Interviewer: This site on an HNH domain-containing protein from Microbacteriaceae mixes greasy helical side chains with charged and polar groups. A nanobody has to cover the first without burying the others unpaired.

The target is: MAGRDKSTKARQFRADMKAIWQAINQACGICGQATIDWDAPPNQPDSFELDHIHPLVRRPDLEFEPSNVRPSHHRCNRSRGAGRPMAVVGETSEAW

The starting nanobody is: QVQLVESGGGVVQAGGSLRLSCAASGSFGSNQIVAWYRQAPGNVRRLVAAINNSDGSTNYEDSVRGRFTISRDNAENTVSLQMNSLKPEDTAIYYCNVYERRDGLLSAAHSWGQGTQVTVSS

How do they meet?

Designer: All structures and binding effects here are predictions from computer-modelled interfaces, not measurements. Numbering runs sequentially along each chain, without an antibody scheme. The binder's framework faces target Q12, D16 and A19, its CDR1 residue I33 covers target I20 and I24, and its CDR2 residue N59 meets target A23. CDR3 reaches target I20, W21, I24, Q26, I53, P66 and S67.

Interviewer: Each trial makes swaps in the binder and is compared with the parent sequence, the best so far. What does I33T+N59D do, written as I33→T + N59→D?

Designer: It ranks about level, so the parent sequence stays. The pose is different, though. T33 leaves target I20 and I24 and only grazes target V57, while D59 trades target A23 for V88 and W96. A similar rank therefore says little about how these residues suit the original site.

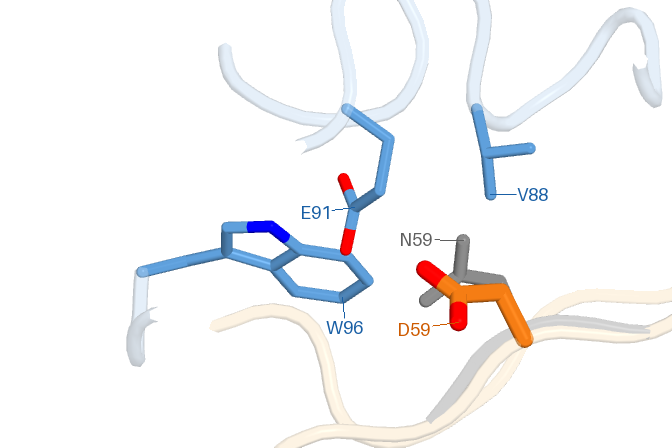
N59→D near target V88, E91 and W96, with the old binder laid onto the new pose; in close-ups, old side chains are gray, new ones orange and target residues blue. In every panel, a dashed line is a polar contact in that particular model; the discussion ignores those that don't recur across predictions.

Interviewer: What about Y99→R + S107→N + A108→V in CDR3?

Designer: That ranks far lower, with no reliable pose. The original residues lie against target I20, S67 and P66, respectively. Putting a charge beside the hydrophobic I20 may be costly, but the swaps cannot be separated.

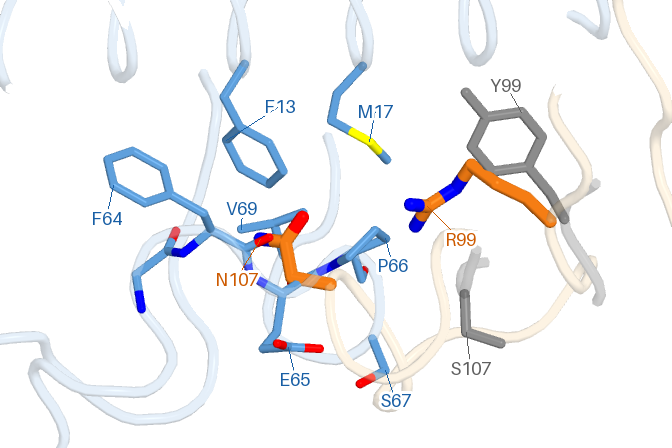
Y99→R and S107→N laid onto the earlier pose, near target M17, P66 and S67.

Interviewer: And L105→Y + L106→Y + S107→T?

Designer: It is predicted to bind worse. Y105 keeps target I53 and adds G29 and R70, and T107 stays against target S67. L106, however, nestled among target I20, W21 and I24 and made a backbone-to-backbone hydrogen bond with S67. Y106 touches target I24 and Q26 and lacks that bond, so the ring may be too bulky to sit as leucine does.

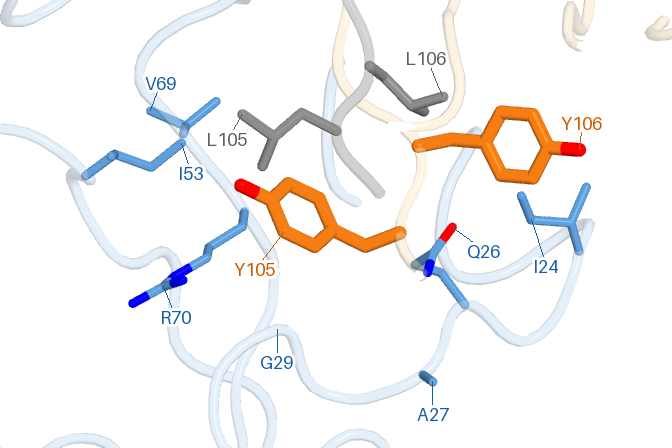
L105→Y and L106→Y near target I24, Q26, G29, I53 and R70.

Interviewer: How does N52→S + S107→T fare?

Designer: It comes out ahead in the prediction and becomes the parent sequence. S52 in CDR2 brushes target I24, where asparagine had no steady contact, and T107 touches target S67 more lightly than serine did. The framework also resettles. Binder V44 and R46 meet target Q12, and the L47 backbone hydrogen-bonds to target D16. Binder Y37 and R45 lose their hydrogen bonds, and R45 its salt bridge to D16. The benefit may lie in that overall seating.

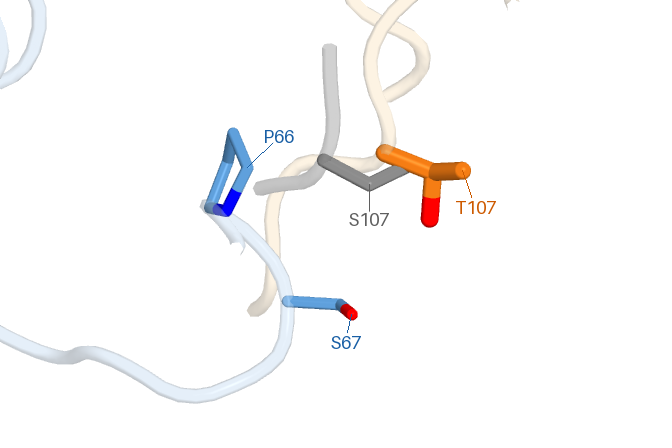
S107→T beside target P66 and S67.

Interviewer: What happens with S57→T + Y99→F + L105→I?

Designer: The modelled interaction gets much weaker, and the pose shifts. T57 loses a faint contact with target A23. F99 keeps target I20 but exchanges P66 for M17. I105 leaves target I53 and only skims Q26 and G29, while binder L106 loses its bond to target S67. These conservative swaps seem enough, together, to unseat CDR3.

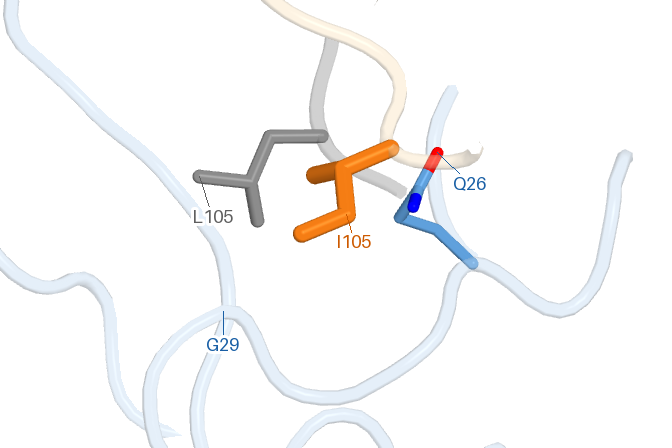
L105→I near target Q26 and G29, with the old binder laid onto the new pose.

Interviewer: And I33→R + N59→R?

Designer: The predicted effect is strongly negative, and no convincing complex forms. In the parent sequence, I33 covers target I20 and I24, while N59 rests on target A23 and hydrogen-bonds to the A19 backbone. Long, charged side chains are plausibly a poor match for this nonpolar surface.

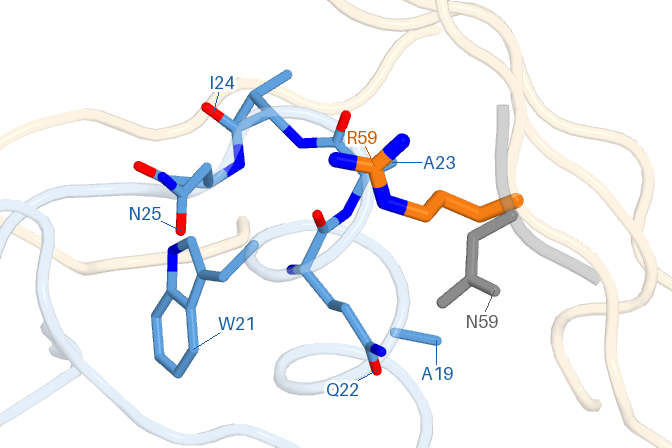
N59→R laid onto the earlier pose, near target A19, A23 and I24.

Interviewer: What about I33→S + S57→R?

Designer: It falls far behind in the prediction, again without a dependable pose. Serine would offer target I20 and I24 little of isoleucine's hydrophobic cover, and arginine adds bulk where S57 just reaches target A23. Either could be responsible.

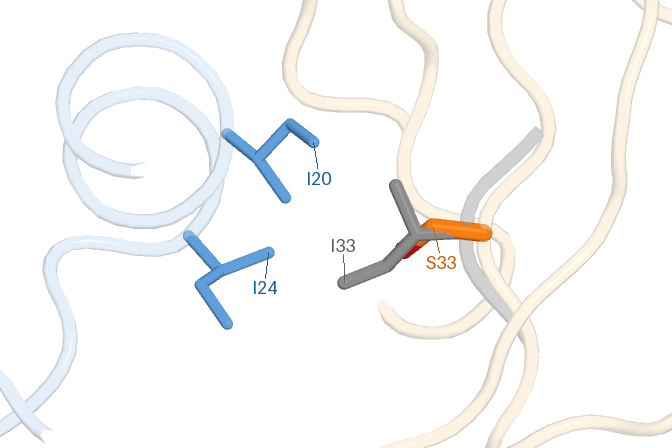
I33→S laid onto the earlier pose, beside target I20 and I24.

Interviewer: Where does S54→R + R101→L land?

Designer: It ranks higher, and both swaps carry forward. Position 54 in CDR2 has no steady contact before or after. R101 in CDR3 leaned on target I24 and hydrogen-bonded to Q26, whereas L101 only grazes them. Binder I33 also loses target I20. Removing a charge beside I24 might help, but the contacts do not explain the gain.

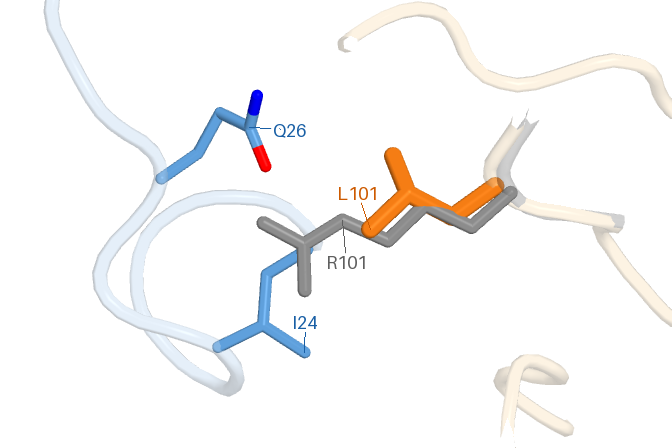
R101→L beside target I24 and Q26.

Interviewer: And I33→W + R54→V?

Designer: It is predicted to bind much worse, with no trustworthy pose. I33 sat against target I24 while R54 had no steady partner, so crowding by tryptophan is the likelier cause, though that is an inference.

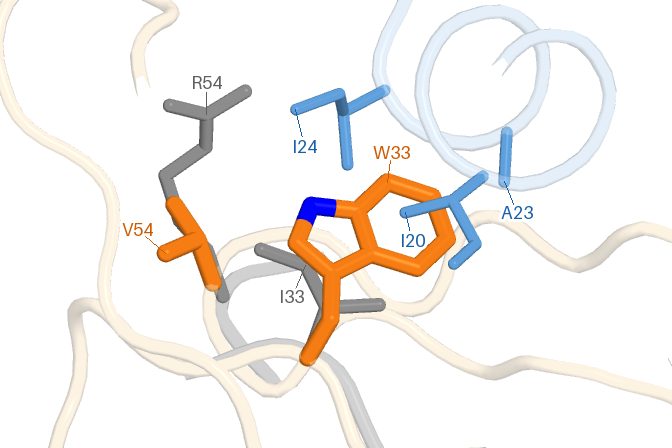
I33→W and R54→V laid onto the earlier pose, near target I20, A23 and I24.

Interviewer: What does L106→V + T107→V do?

Designer: The modelled interaction weakens sharply. The backbone at 106 now bonds to target Q26 instead of S67, and V107 only brushes target P66 and S67. Farther away, binder N59 loses its bond to the target A19 backbone. Valine branches close to the main chain, which may disfavor the loop shape that pairs with S67.

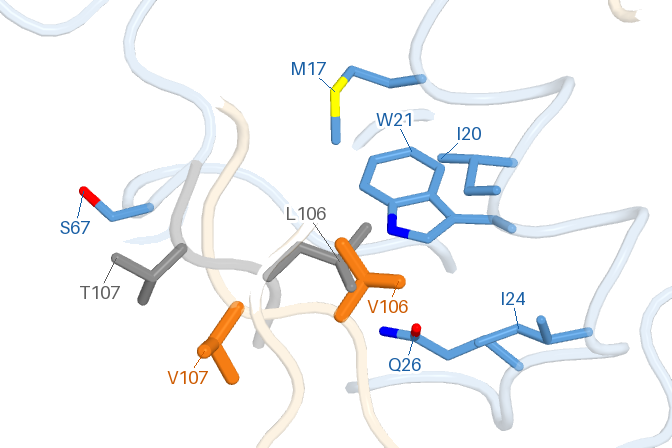
L106→V and T107→V near target I20, W21, I24, Q26 and S67.

Interviewer: How about A50→I + S52→I + L106→Y?

Designer: That ranks far lower. In CDR2, the isoleucines turn light touches into fuller contact, I50 with target I20 and I52 with target A23 and I24. But Y106 exchanges the target S67 bond for one to Q26, binder L105 leaves target I53, and binder N59 loses target A19 and A23. The added hydrophobic contact apparently cannot make up for those losses.

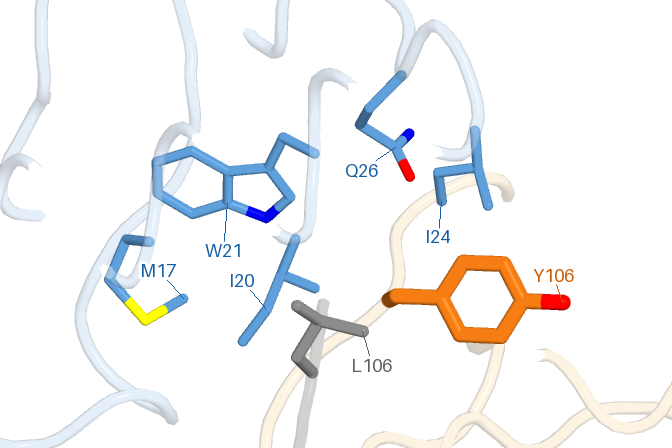
L106→Y near target I20, W21, I24 and Q26.

Interviewer: And I33→L + Y99→W + T107→G?

Designer: It comes out far behind in the prediction. L33 adds target I20 to I24, W99 adds target M17 to I20 and P66, and G107 grazes target P66 instead of S67. Meanwhile binder Y37 loses target D16, N59 its bond to target A19, and L105 its hold on target I53. The larger ring or the flexible glycine may displace the surrounding contacts.

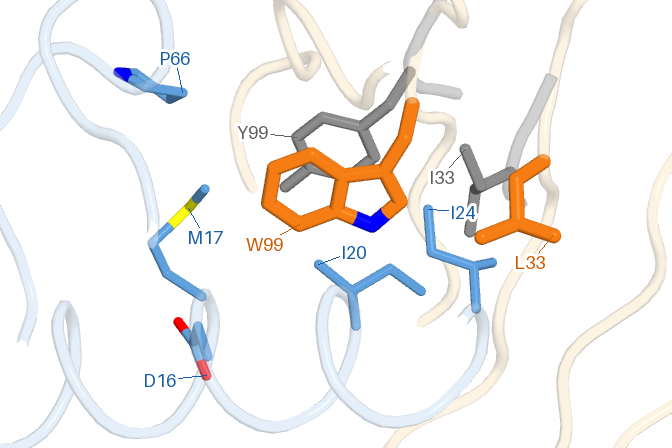
Y99→W and I33→L near target M17, I20, I24 and P66.

Interviewer: What comes of S57→T + L105→F?

Designer: The predicted effect is large and negative. T57 presses more fully on target A23, and F105 keeps leucine's contact with target I53. However, binder G104 loses its backbone hydrogen bond to target Q26. The ring may nudge the loop, although that only tentatively explains so large a drop.

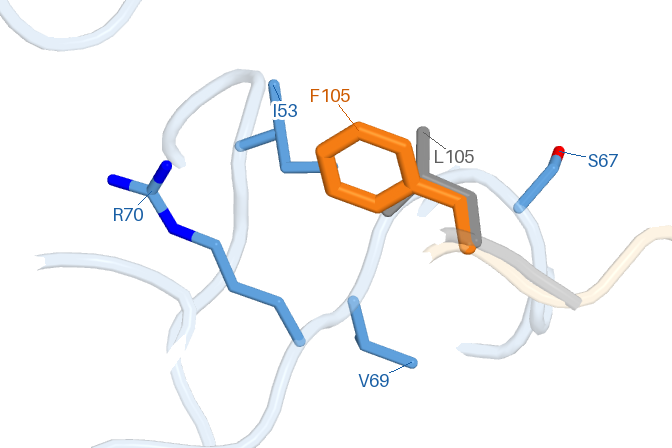
L105→F near target I53, S67, V69 and R70.

Interviewer: What about N59→R + T107→L?

Designer: It ranks lower, with a shifted pose. R59 bonds to the backbone of target A23 instead of A19 and reaches target W96. L107, like threonine, just skims target S67. Binder I33 loses target I24, and the framework contacts rearrange. Arginine's length may push the binder out of its earlier seating.

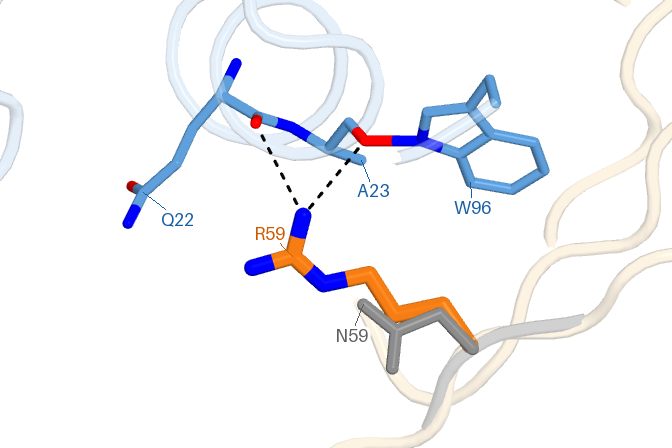
N59→R near target Q22, A23 and W96, with the old binder laid onto the new pose.

Interviewer: And G104→L + L106→G?

Designer: Predicted binding is far worse, and no credible pose emerges. Both original residues make backbone hydrogen bonds, G104 to target Q26 and L106 to target S67. Glycine allows turns that leucine resists, so moving it probably changes the loop shape behind those bonds.

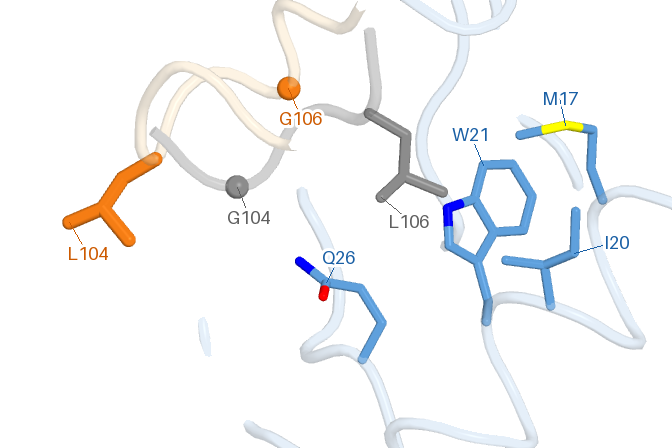
G104→L and L106→G laid onto the earlier pose, near target M17, I20, W21 and Q26.

Interviewer: How does N53→I + A108→R + H110→N do?

Designer: The modelled interaction gets stronger, making this the parent sequence. R108 lies against target P66, which alanine only grazed, and arginine's long aliphatic stem may suit the proline ring. Binder positions 53 and 110 have no steady contact before or after. R108 is the visible change at the interface, but no variant isolates it.

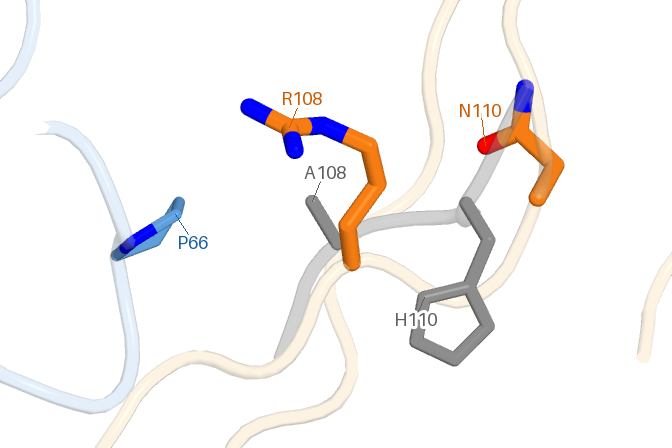
A108→R and H110→N, with target P66.

Interviewer: And S57→I + T58→M in CDR2?

Designer: That ranks much lower. I57 makes fuller contact with target A23, M58 loses threonine's light touch there, and binder L106 gains target W21. Those contacts do not account for the drop.

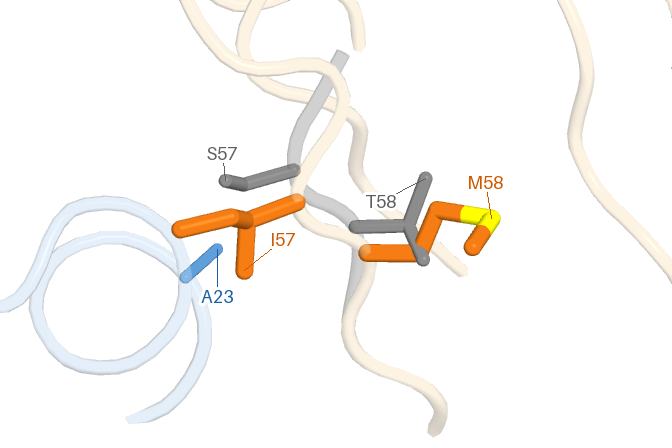
S57→I and T58→M beside target A23.

Interviewer: What about F28→L + Q32→Y in CDR1?

Designer: The prediction is essentially unchanged, and the parent sequence stays. Neither position steadily touches the target before or after, which fits a neutral result.

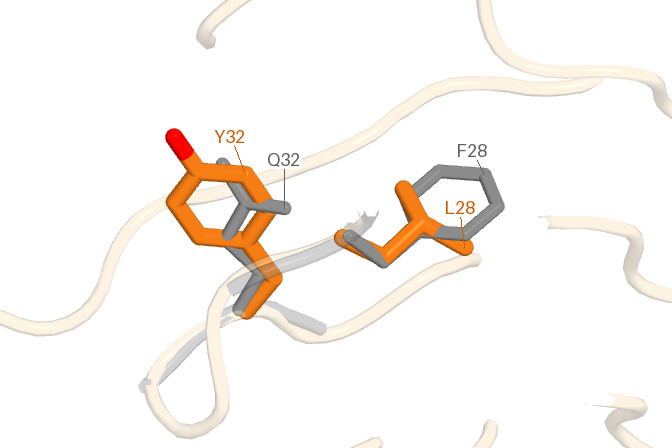
F28→L and Q32→Y, with no target residue close enough to be drawn.

Interviewer: Which design is best overall?

Designer: The one carrying N52→S + N53→I + S54→R + R101→L + S107→T + A108→R + H110→N. It ranks far higher than the start, with a confidently predicted interface.

Its sequence is: QVQLVESGGGVVQAGGSLRLSCAASGSFGSNQIVAWYRQAPGNVRRLVAAISIRDGSTNYEDSVRGRFTISRDNAENTVSLQMNSLKPEDTAIYYCNVYELRDGLLTRANSWGQGTQVTVSS

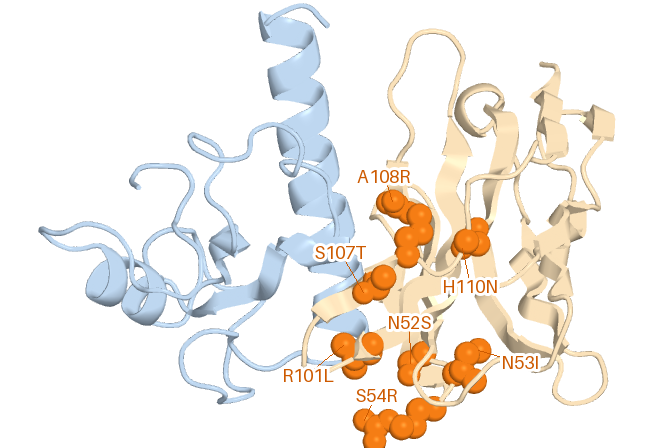
The final complex, with the target pale blue, the binder pale orange and side chains that differ from the start as orange spheres.

Interviewer: What does this target want from a binder?

Designer: The predictions favor moderately sized hydrophobic side chains over its nonpolar patches: binder I33 on target I24, L47 on target I20, and L105 on target I53. Binder Y99 bridges target I20 and P66 with its ring, and the long R108 also lies on P66. Framework Y37, V44 and R46 cover target D16, K9 and Q12.

They also favor keeping the hydrogen bonds that involve backbone atoms: binder L47 to target D16, N59 to target A19, G104 to target Q26, and L106 to target S67. That suggests a short polar side chain at 59, glycine at 104 and leucine at 106.

The predictions argue against charge or great bulk at 33, arginine at 59, anything larger than serine at 57, and replacing Y99, L105 or L106. Those swaps all came in combinations, so individual blame is uncertain. Still, extra contact repeatedly fails to help when the existing hydrogen bonds are lost.